# Minibinder mutations against a TrmB C-terminal domain

The binder covered a helix, neighbouring strands and adjoining loops on the TrmB C-terminal domain-containing transcription regulator of a Candidatus Bathyarchaeota archaeon. Nothing was measured in the laboratory: all structures and effects on binding were computed.

Target sequence: MQIFSKFKEMIKGCRQEMLIAFPYISEELLMDFYQLVRLLAGKIRLCFMVCKGINENVYKTLSNIGEVKFRDKMFGGGAISDSREVLLLFSDEKGEVTAIWSDHPGLAGLAKDYFNYLWRESVA

Starting binder: MTKEEIEEQFLDLAEELVEKAEESGDEERIKKAKQLKKKVEKAIEEGVDPYPVLAEMAKFANN

A model of the two together, with the target as the first chain:
Amino acid sequence: MQIFSKFKEMIKGCRQEMLIAFPYISEELLMDFYQLVRLLAGKIRLCFMVCKGINENVYKTLSNIGEVKFRDKMFGGGAISDSREVLLLFSDEKGEVTAIWSDHPGLAGLAKDYFNYLWRESVA
Amino acid sequence: MTKEEIEEQFLDLAEELVEKAEESGDEERIKKAKQLKKKVEKAIEEGVDPYPVLAEMAKFANN
């Protein structure tokens, strides 16, 4: 799965922070991403923006390794590493999840600023 | 950062993609870049979340 391969590379390169938005995806897929992100626990700043209504055990798992905030509605997800790399997740009209990776500086900066804008309005 | 500042950043990125496409001289790529800019403008005008366009811009920039 190209999504996980690229995400693993982002994990290896992350040195300061990773900002993660988990959209309406299956809990199985979410936990697969978690298994990779947990490698950063205690080493860098982790921020998880998640949809309200997630399983309480998932919430507890994420809160053990980073800050968690909730939103009522999210149109997509992704991860931003050090304001340098971004992995964007989106669903097509059939509900299939696809991903796009980028290290374009303008795009990474915009993704981070957009994340922080939403984060400020999210509920802890 | 305000909503207006974020919207301006989306427009700035879209314009950068158009400028890069114009430098390439590839008419099909220029057309795609301009279509993305219009999508950003429309999302802002309608008050719709521009996140899906961010993903399209990333895909475009990778090509």
């Amino acid at each position: 799965m190209q999504i996980f391969s690229k995400f693993k590379e982002m994990i290896k390169g992350c040195r300061q922070e990773m900002l993660i938005a988990f959209p309406y995806i299956s809990e199985e897929l979410l936990m697969d991403f978690y298994q990779l992100v947990r490698l950063l626990a205690g080493k860098i700043r982790l921020c998880f923006m998640v949809c309200k209504g997630i399983n309480e055990n998932v919430y507890k798992t994420l809160s053990n390794i980073g800050e968690v905030k909730f939103r009522d509605k999210m149109f997509g997800g992704g991860a931003i590493s050090d304001s340098r790399e971004v992995l964007l997740l989106f669903s097509d009209e059939k509900g299939e999840v696809t991903a796009i990776w980028s290290d374009h500086p303008g795009l990474a900066g915009l993704a981070k600023d957009y994340f922080n804008y939403l984060w400020r309005e999210s509920v802890a | 950062m305000t909503k207006e500042e974020i919207e301006e950043q989306f427009l700035d990125l879209a314009e950068e993609l158009v400028e890069k496409a114009e430098e390439s001289g590839d008419e099909e790529r220029i057309k795609k870049a301009k279509q993305l800019k219009k999508k950003v403008e429309k999302a802002i005008e309608e008050g719709v979340d521009p996140y899906p366009v961010l993903a399209e811009m990333a895909k475009f920039a990778n090509n």

The 63-residue binder faced this surface with its first and third helices. Each variant was made from the parent sequence, meaning the best design up to that point. All mutations were in the binder.

## 1. M1L, I6L and N62Y

Introduced into the parent sequence, M1L, I6L and N62Y produced a large loss in predicted binding. Both leucines kept their predecessors' contacts. At the end of helix 3, however, Tyr62 lacked the hydrogen bond from Asn62 to the backbone of target Trp101, a possible cause of the loss.

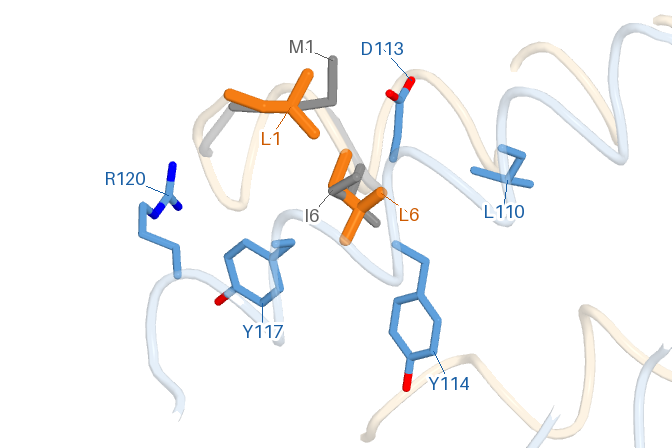
I6L and M1L near target Asp113, Tyr114, Tyr117 and Arg120, with old side chains gray, new ones orange and target residues blue. The close-ups each come from a single predicted structure, whose polar contacts are dashed; the discussion ignores those that don't recur across predictions.

## 2. K38R

K38R seemed inconsequential for modelled binding and was not kept. Neither lysine nor arginine at this helix 2 position made steady contact with the target.

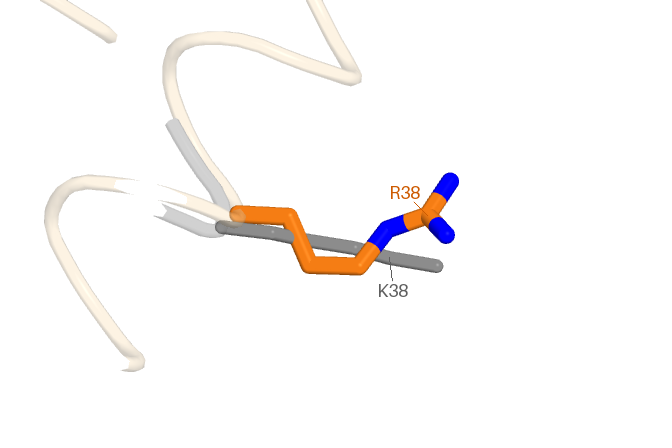
K38R, with no target residue close enough to draw.

## 3. K3E, E16H and A58W

If tested, K3E, E16H and A58W would be expected to fall far behind the parent sequence. No reliable bound structure emerged. In the parent, Lys3 lay against target Tyr117, Glu16 hydrogen-bonded to target His104, and Ala58 touched target Leu107, where tryptophan may have been too bulky.

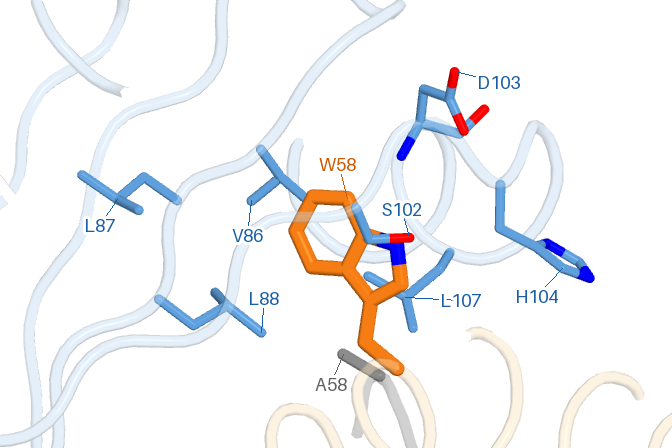
A58W overlaid on the parent's pose, near target Leu88, Ser102, His104 and Leu107.

## 4. F10V, P50Y and L54Q

According to the prediction, F10V, P50Y and L54Q made the binder much worse at holding the target. Its placement became uncertain. Phe10 had covered target Leu110 and Tyr114, while Leu54 had sat among target Leu88, Leu107, Leu110 and Ala111. Shrinking one and making the other polar plausibly weakened this hydrophobic centre.

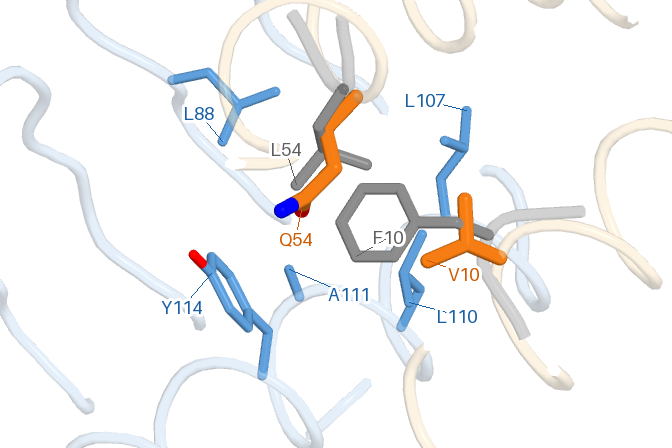
L54Q and F10V near target Leu88, Leu107, Leu110, Ala111 and Tyr114.

## 5. T2N, E16P and N62I

Together, T2N, E16P and N62I brought a steep drop in predicted binding. The complex could not be modelled with confidence. Proline may have disrupted helix 1, and the mutations removed the side chains that hydrogen-bonded to target His104 and Trp101.

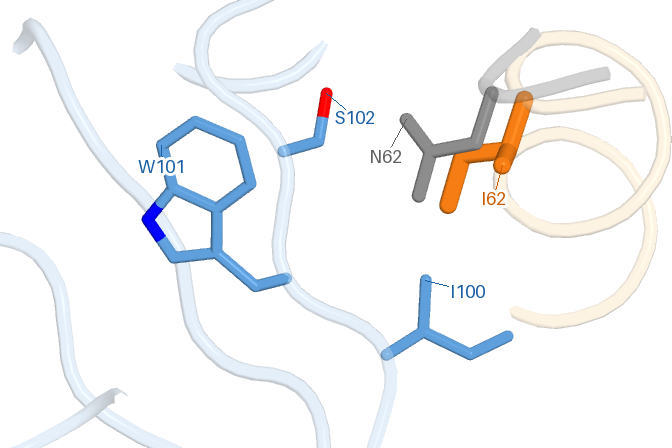
N62I near target Ile100, Trp101 and Ser102.

## 6. D49I, L54W and N62S

D49I, L54W and N62S appeared strongly unfavorable to modelled binding. No dependable pose was found. Isoleucine could not reproduce the hydrogen bond from Asp49 to target Tyr114, tryptophan may have overfilled the Leu54 site, and serine was perhaps too short to reach target Trp101.

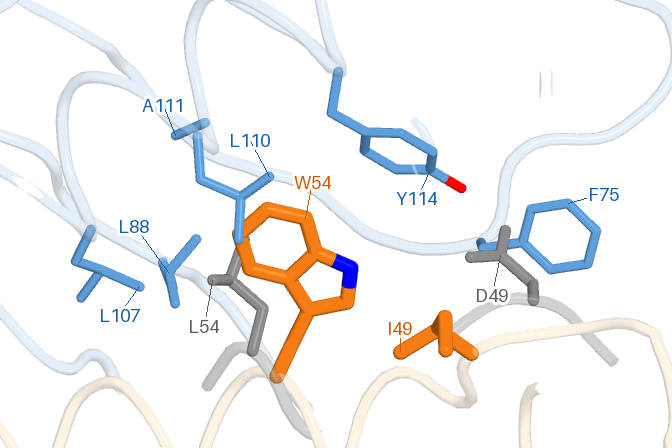
L54W and D49I near target Phe75, Leu88, Leu107, Leu110 and Tyr114.

## 7. D49E

D49E would be expected to come out level with the parent sequence, which was retained. In the loop before helix 3, the longer carboxylate still touched target Phe75 and hydrogen-bonded to target Tyr114.

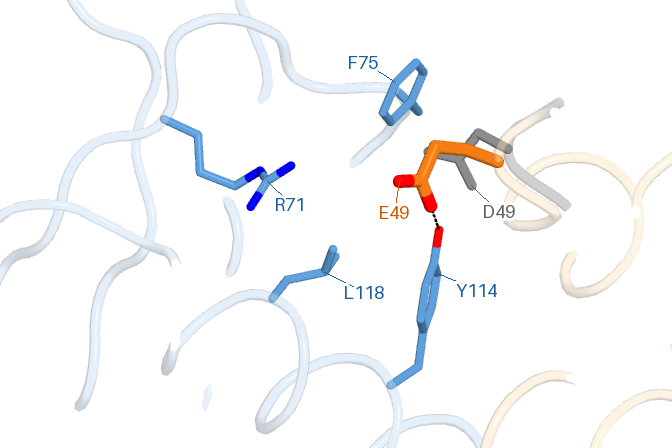
D49E near target Arg71, Phe75, Tyr114 and Leu118.

## 8. T2V, Y51E and K59Y

By the prediction, T2V, Y51E and K59Y weakened the binder's hold. Glu51 lost the tyrosine's packing against target Gly76 and Leu88 and its hydrogen bonds to the backbone of target Gly77 and Leu89. A charge probably suited this pocket poorly. Tyr59 also had less contact with target Ile100 than lysine did.

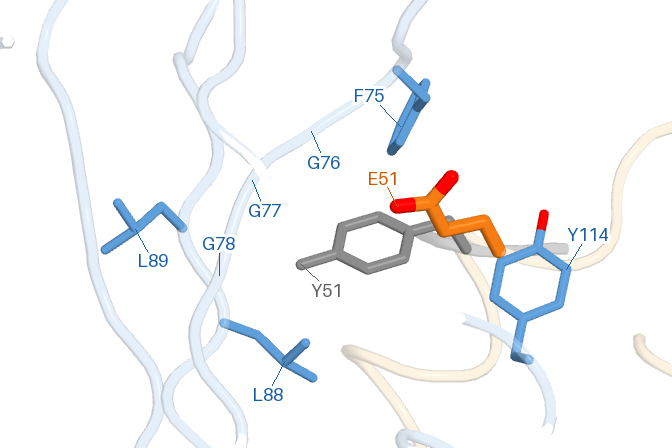
Y51E near target Phe75, Gly77, Leu88, Leu89 and Tyr114.

## 9. A61L

Placed in the parent sequence, A61L produced a gain in predicted binding and was carried forward. Alanine had only grazed target His104, whereas leucine reached both His104 and Leu107 from late in helix 3. The added nonpolar contact apparently outweighed losing the binder's Glu16 hydrogen bond and its Ala55 contact with target Phe90.

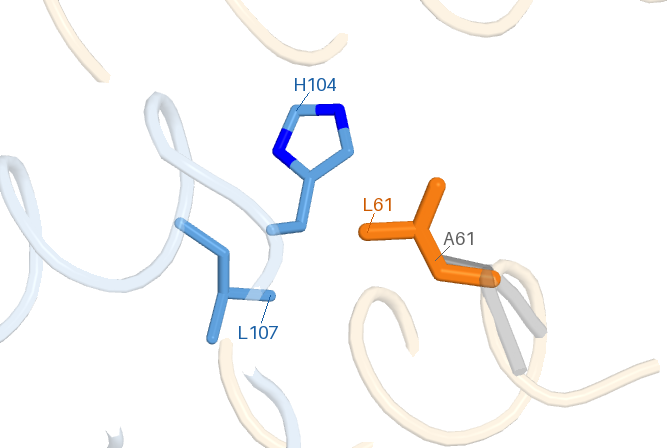
A61L beside target His104 and Leu107.

## 10. L13V, E16Q and Y51F

L13V, E16Q and Y51F seemed unfavorable to computed binding. Val13 kept contact with target Leu110 but withdrew from target Gly106 and Leu107. Phe51 preserved the ring's packing without its hydrogen bonds, and position 16 remained peripheral. No single cause was isolated.

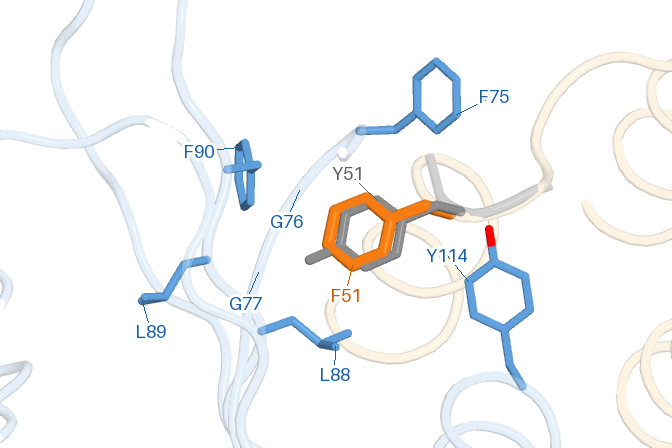
Y51F near target Phe75, Gly77, Leu88, Leu89 and Tyr114.

## 11. F10V

Tested alone, F10V would be expected to trail the parent sequence. Valine still touched target Leu110, but the binder's Leu54 lost contact with target Leu88 and Ala111, and its Ala58 with target Leu107. The larger ring may have helped to seat helix 3.

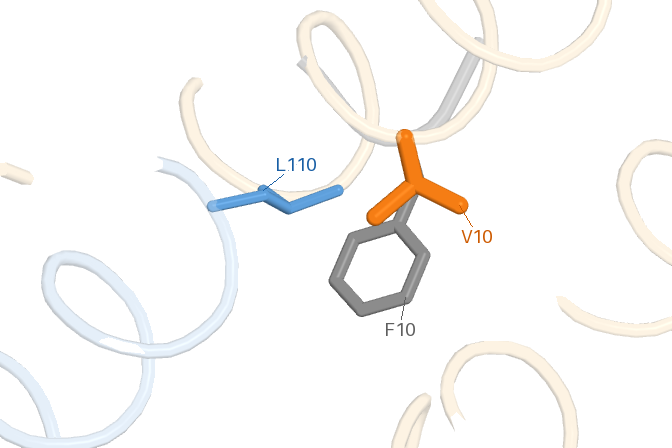
F10V beside target Leu110.

## 12. L13F, D49Y and L61M

The prediction had L13F, D49Y and L61M making the binder worse at holding the target. Phe13 added contact with target His104, but Met61 lost target Leu107. Tyr49 leaned on target Tyr114 and Leu118, giving up the aspartate's hydrogen bond and its contact with target Phe75.

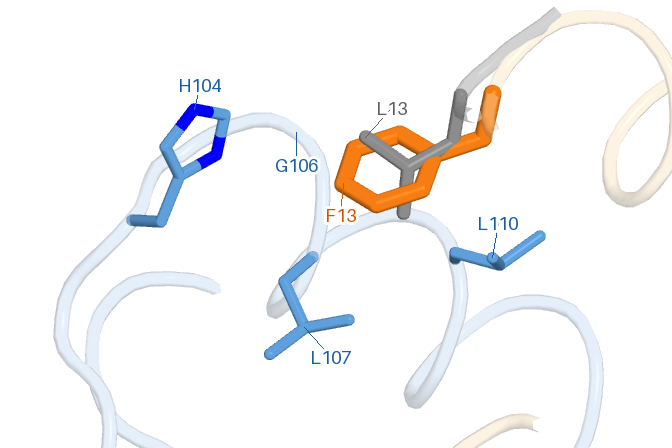
L13F near target His104, Gly106, Leu107 and Leu110.

## 13. F10Y, P50V and Y51M

Introduced together, F10Y, P50V and Y51M caused a large loss in modelled binding. Positions 10 and 50 kept their partners, but Met51 touched only target Tyr114. Losing the ring's packing and hydrogen bonds in the pocket was the likeliest explanation.

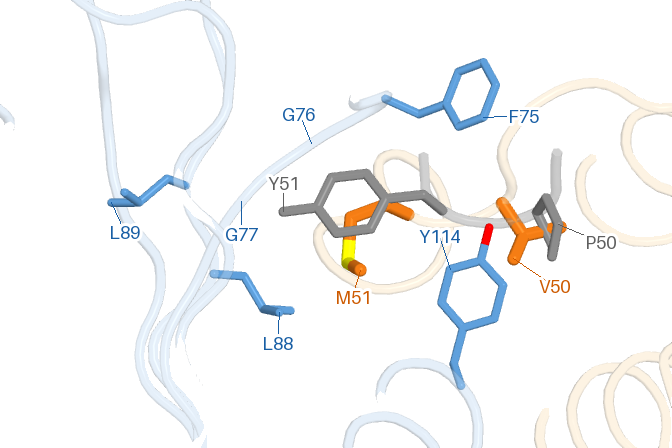
Y51M and P50V near target Phe75, Gly77, Leu88, Leu89 and Tyr114.

## 14. Y51F

On its own, Y51F appeared to make no difference to predicted binding and was not adopted. Phenylalanine lost both backbone hydrogen bonds yet nestled against target Gly76, Gly77, Leu88, Leu89 and Tyr114. This suggested that the ring mattered more than the hydroxyl, and that variant 10 had suffered from its other mutations or their combination.

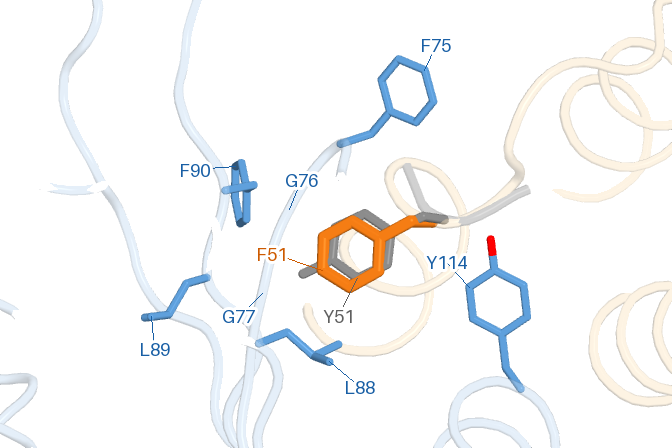
Y51F near target Gly76, Gly77, Leu88, Leu89 and Tyr114.

## 15. I6M, Q9K and P52F

I6M, Q9K and P52F would be expected to come out ahead of the parent sequence, and all were kept. Lys9 replaced a neutral hydrogen bond to target Asp113 with a salt bridge. Phe52 reached target Phe75, where proline had made no steady contact, and Met6 stayed against target Tyr114 and Tyr117. Charge pairing and aromatic packing could both have helped.

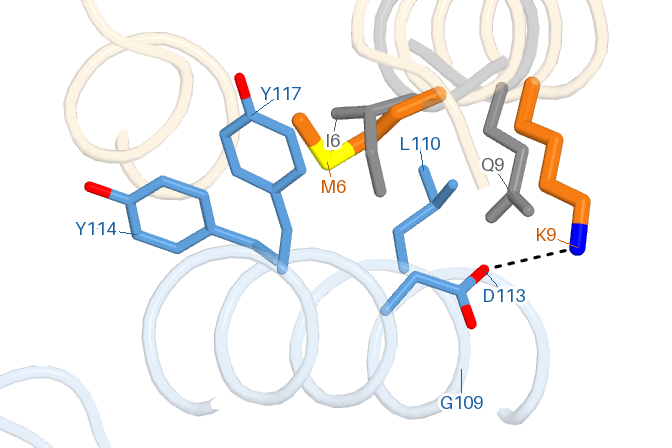
I6M and Q9K near target Leu110, Asp113, Tyr114 and Tyr117.

## 16. M6E, K59V and N62L

According to the prediction, M6E, K59V and N62L loosened the binder's hold. Glu6 lost target Tyr117 and brought a negative charge near target Asp113, while the binder's Met1 and Lys3 lost contacts with target Arg120 and Tyr117, respectively. Val59 only brushed target Ile100, and Leu62 lacked the hydrogen bond to target Trp101.

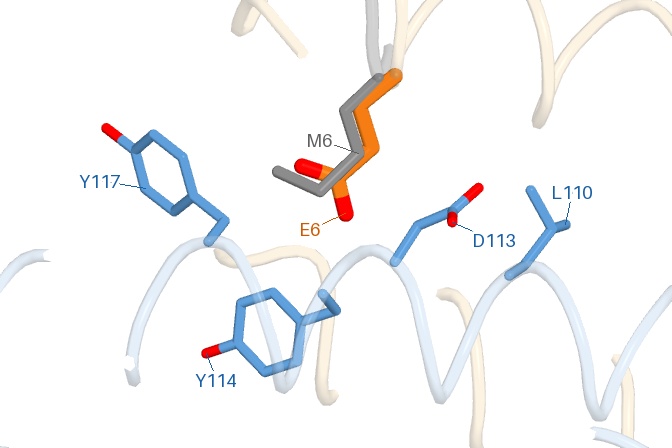
M6E near target Leu110, Asp113, Tyr114 and Tyr117.

## 17. L13V, E56A and K59E

Added to the parent sequence, L13V, E56A and K59E gave a gain in computed binding and were carried forward. Val13 lost target Leu107, Glu59 scarcely met target Ile100, and position 56 stayed off the interface. New contacts from the binder's Leu17 to target His104 and its Met57 to target Leu110 hinted at repacking, but did not clearly explain the gain. L13V had also been in variant 10, so its own effect remained unresolved.

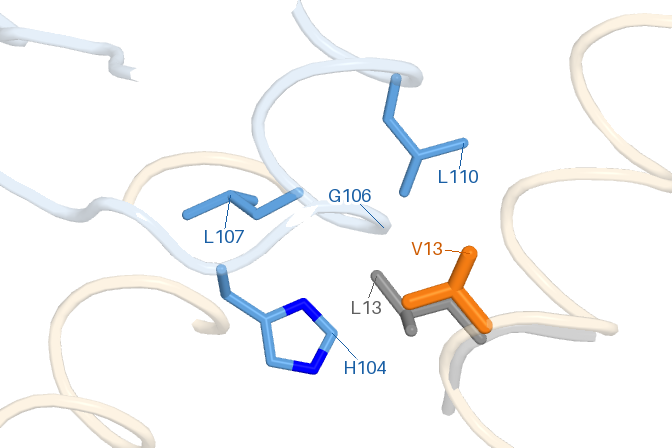
L13V near target His104, Gly106, Leu107 and Leu110.

## 18. Y51I, M57V and L61Q

Y51I, M57V and L61Q seemed highly unfavorable to predicted binding. Ile51 lost target Leu88 and Tyr114 along with the backbone hydrogen bonds, and Val57 lost target Leu110. Gln61 gained a hydrogen bond to target His104 but left target Leu107. The polar gain apparently could not offset so much lost packing.

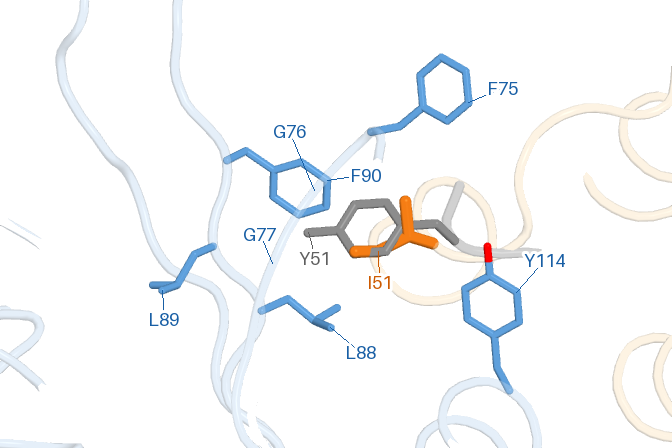
Y51I near target Phe75, Gly76, Gly77, Leu88, Phe90 and Tyr114.

## 19. L54Y

If tested, L54Y would be expected to finish far behind the parent sequence. No credible bound arrangement emerged. Leu54 had fitted against target Leu110, Ala111 and Tyr114, a site probably too tight and nonpolar for tyrosine. This agreed with the earlier combinations containing glutamine or tryptophan here.

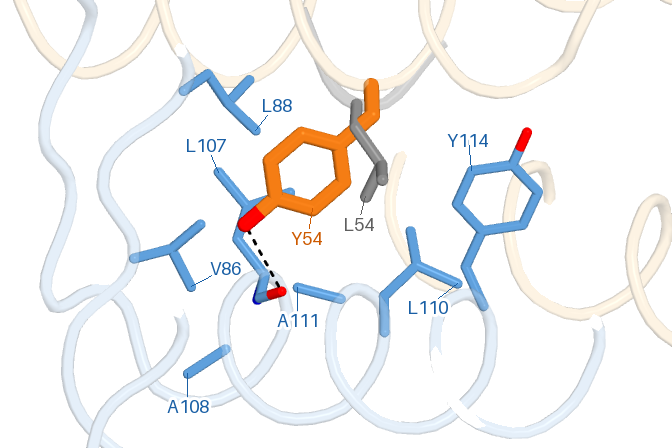
L54Y near target Leu88, Leu107, Leu110, Ala111 and Tyr114.

## The final design

Variant 17 was the best overall, with a confidently modelled interface and far better predicted binding than the start. It carried I6M, Q9K, L13V, P52F, E56A, K59E and A61L.

Final binder: MTKEEMEEKFLDVAEELVEKAEESGDEERIKKAKQLKKKVEKAIEEGVDPYFVLAAMAEFLNN

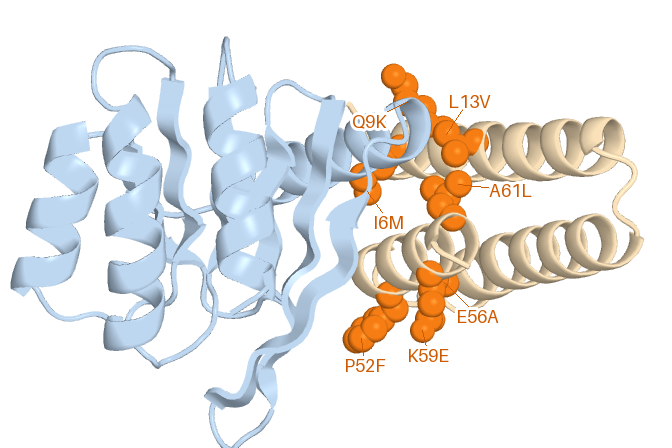
The final complex, with the target pale blue, the binder pale orange and side chains differing from the start as orange spheres.

## What the predictions favored

The predictions favored a closely fitted hydrophobic centre. It comprised binder Leu54 against target Leu110, Ala111 and Tyr114, binder Phe10 over target Leu110, and binder Leu61 reaching target His104 and Leu107. Single mutations supported all three choices. Binder position 51 preferred an aromatic ring by target Gly76 and Leu88, with tyrosine and phenylalanine about equal, and position 49 accepted either acidic residue beside target Tyr114.

With less certainty, since they were only changed in combinations, the predictions favored binder Lys9 opposite target Asp113, Phe52 on target Phe75, a nonpolar residue 6 against target Tyr114 and Tyr117, and Asn62 bonding to the backbone of target Trp101. The changes to avoid were bulky or polar residues at binder position 54, shrinking Phe10 to valine and, judging from combinations, removing the ring at position 51.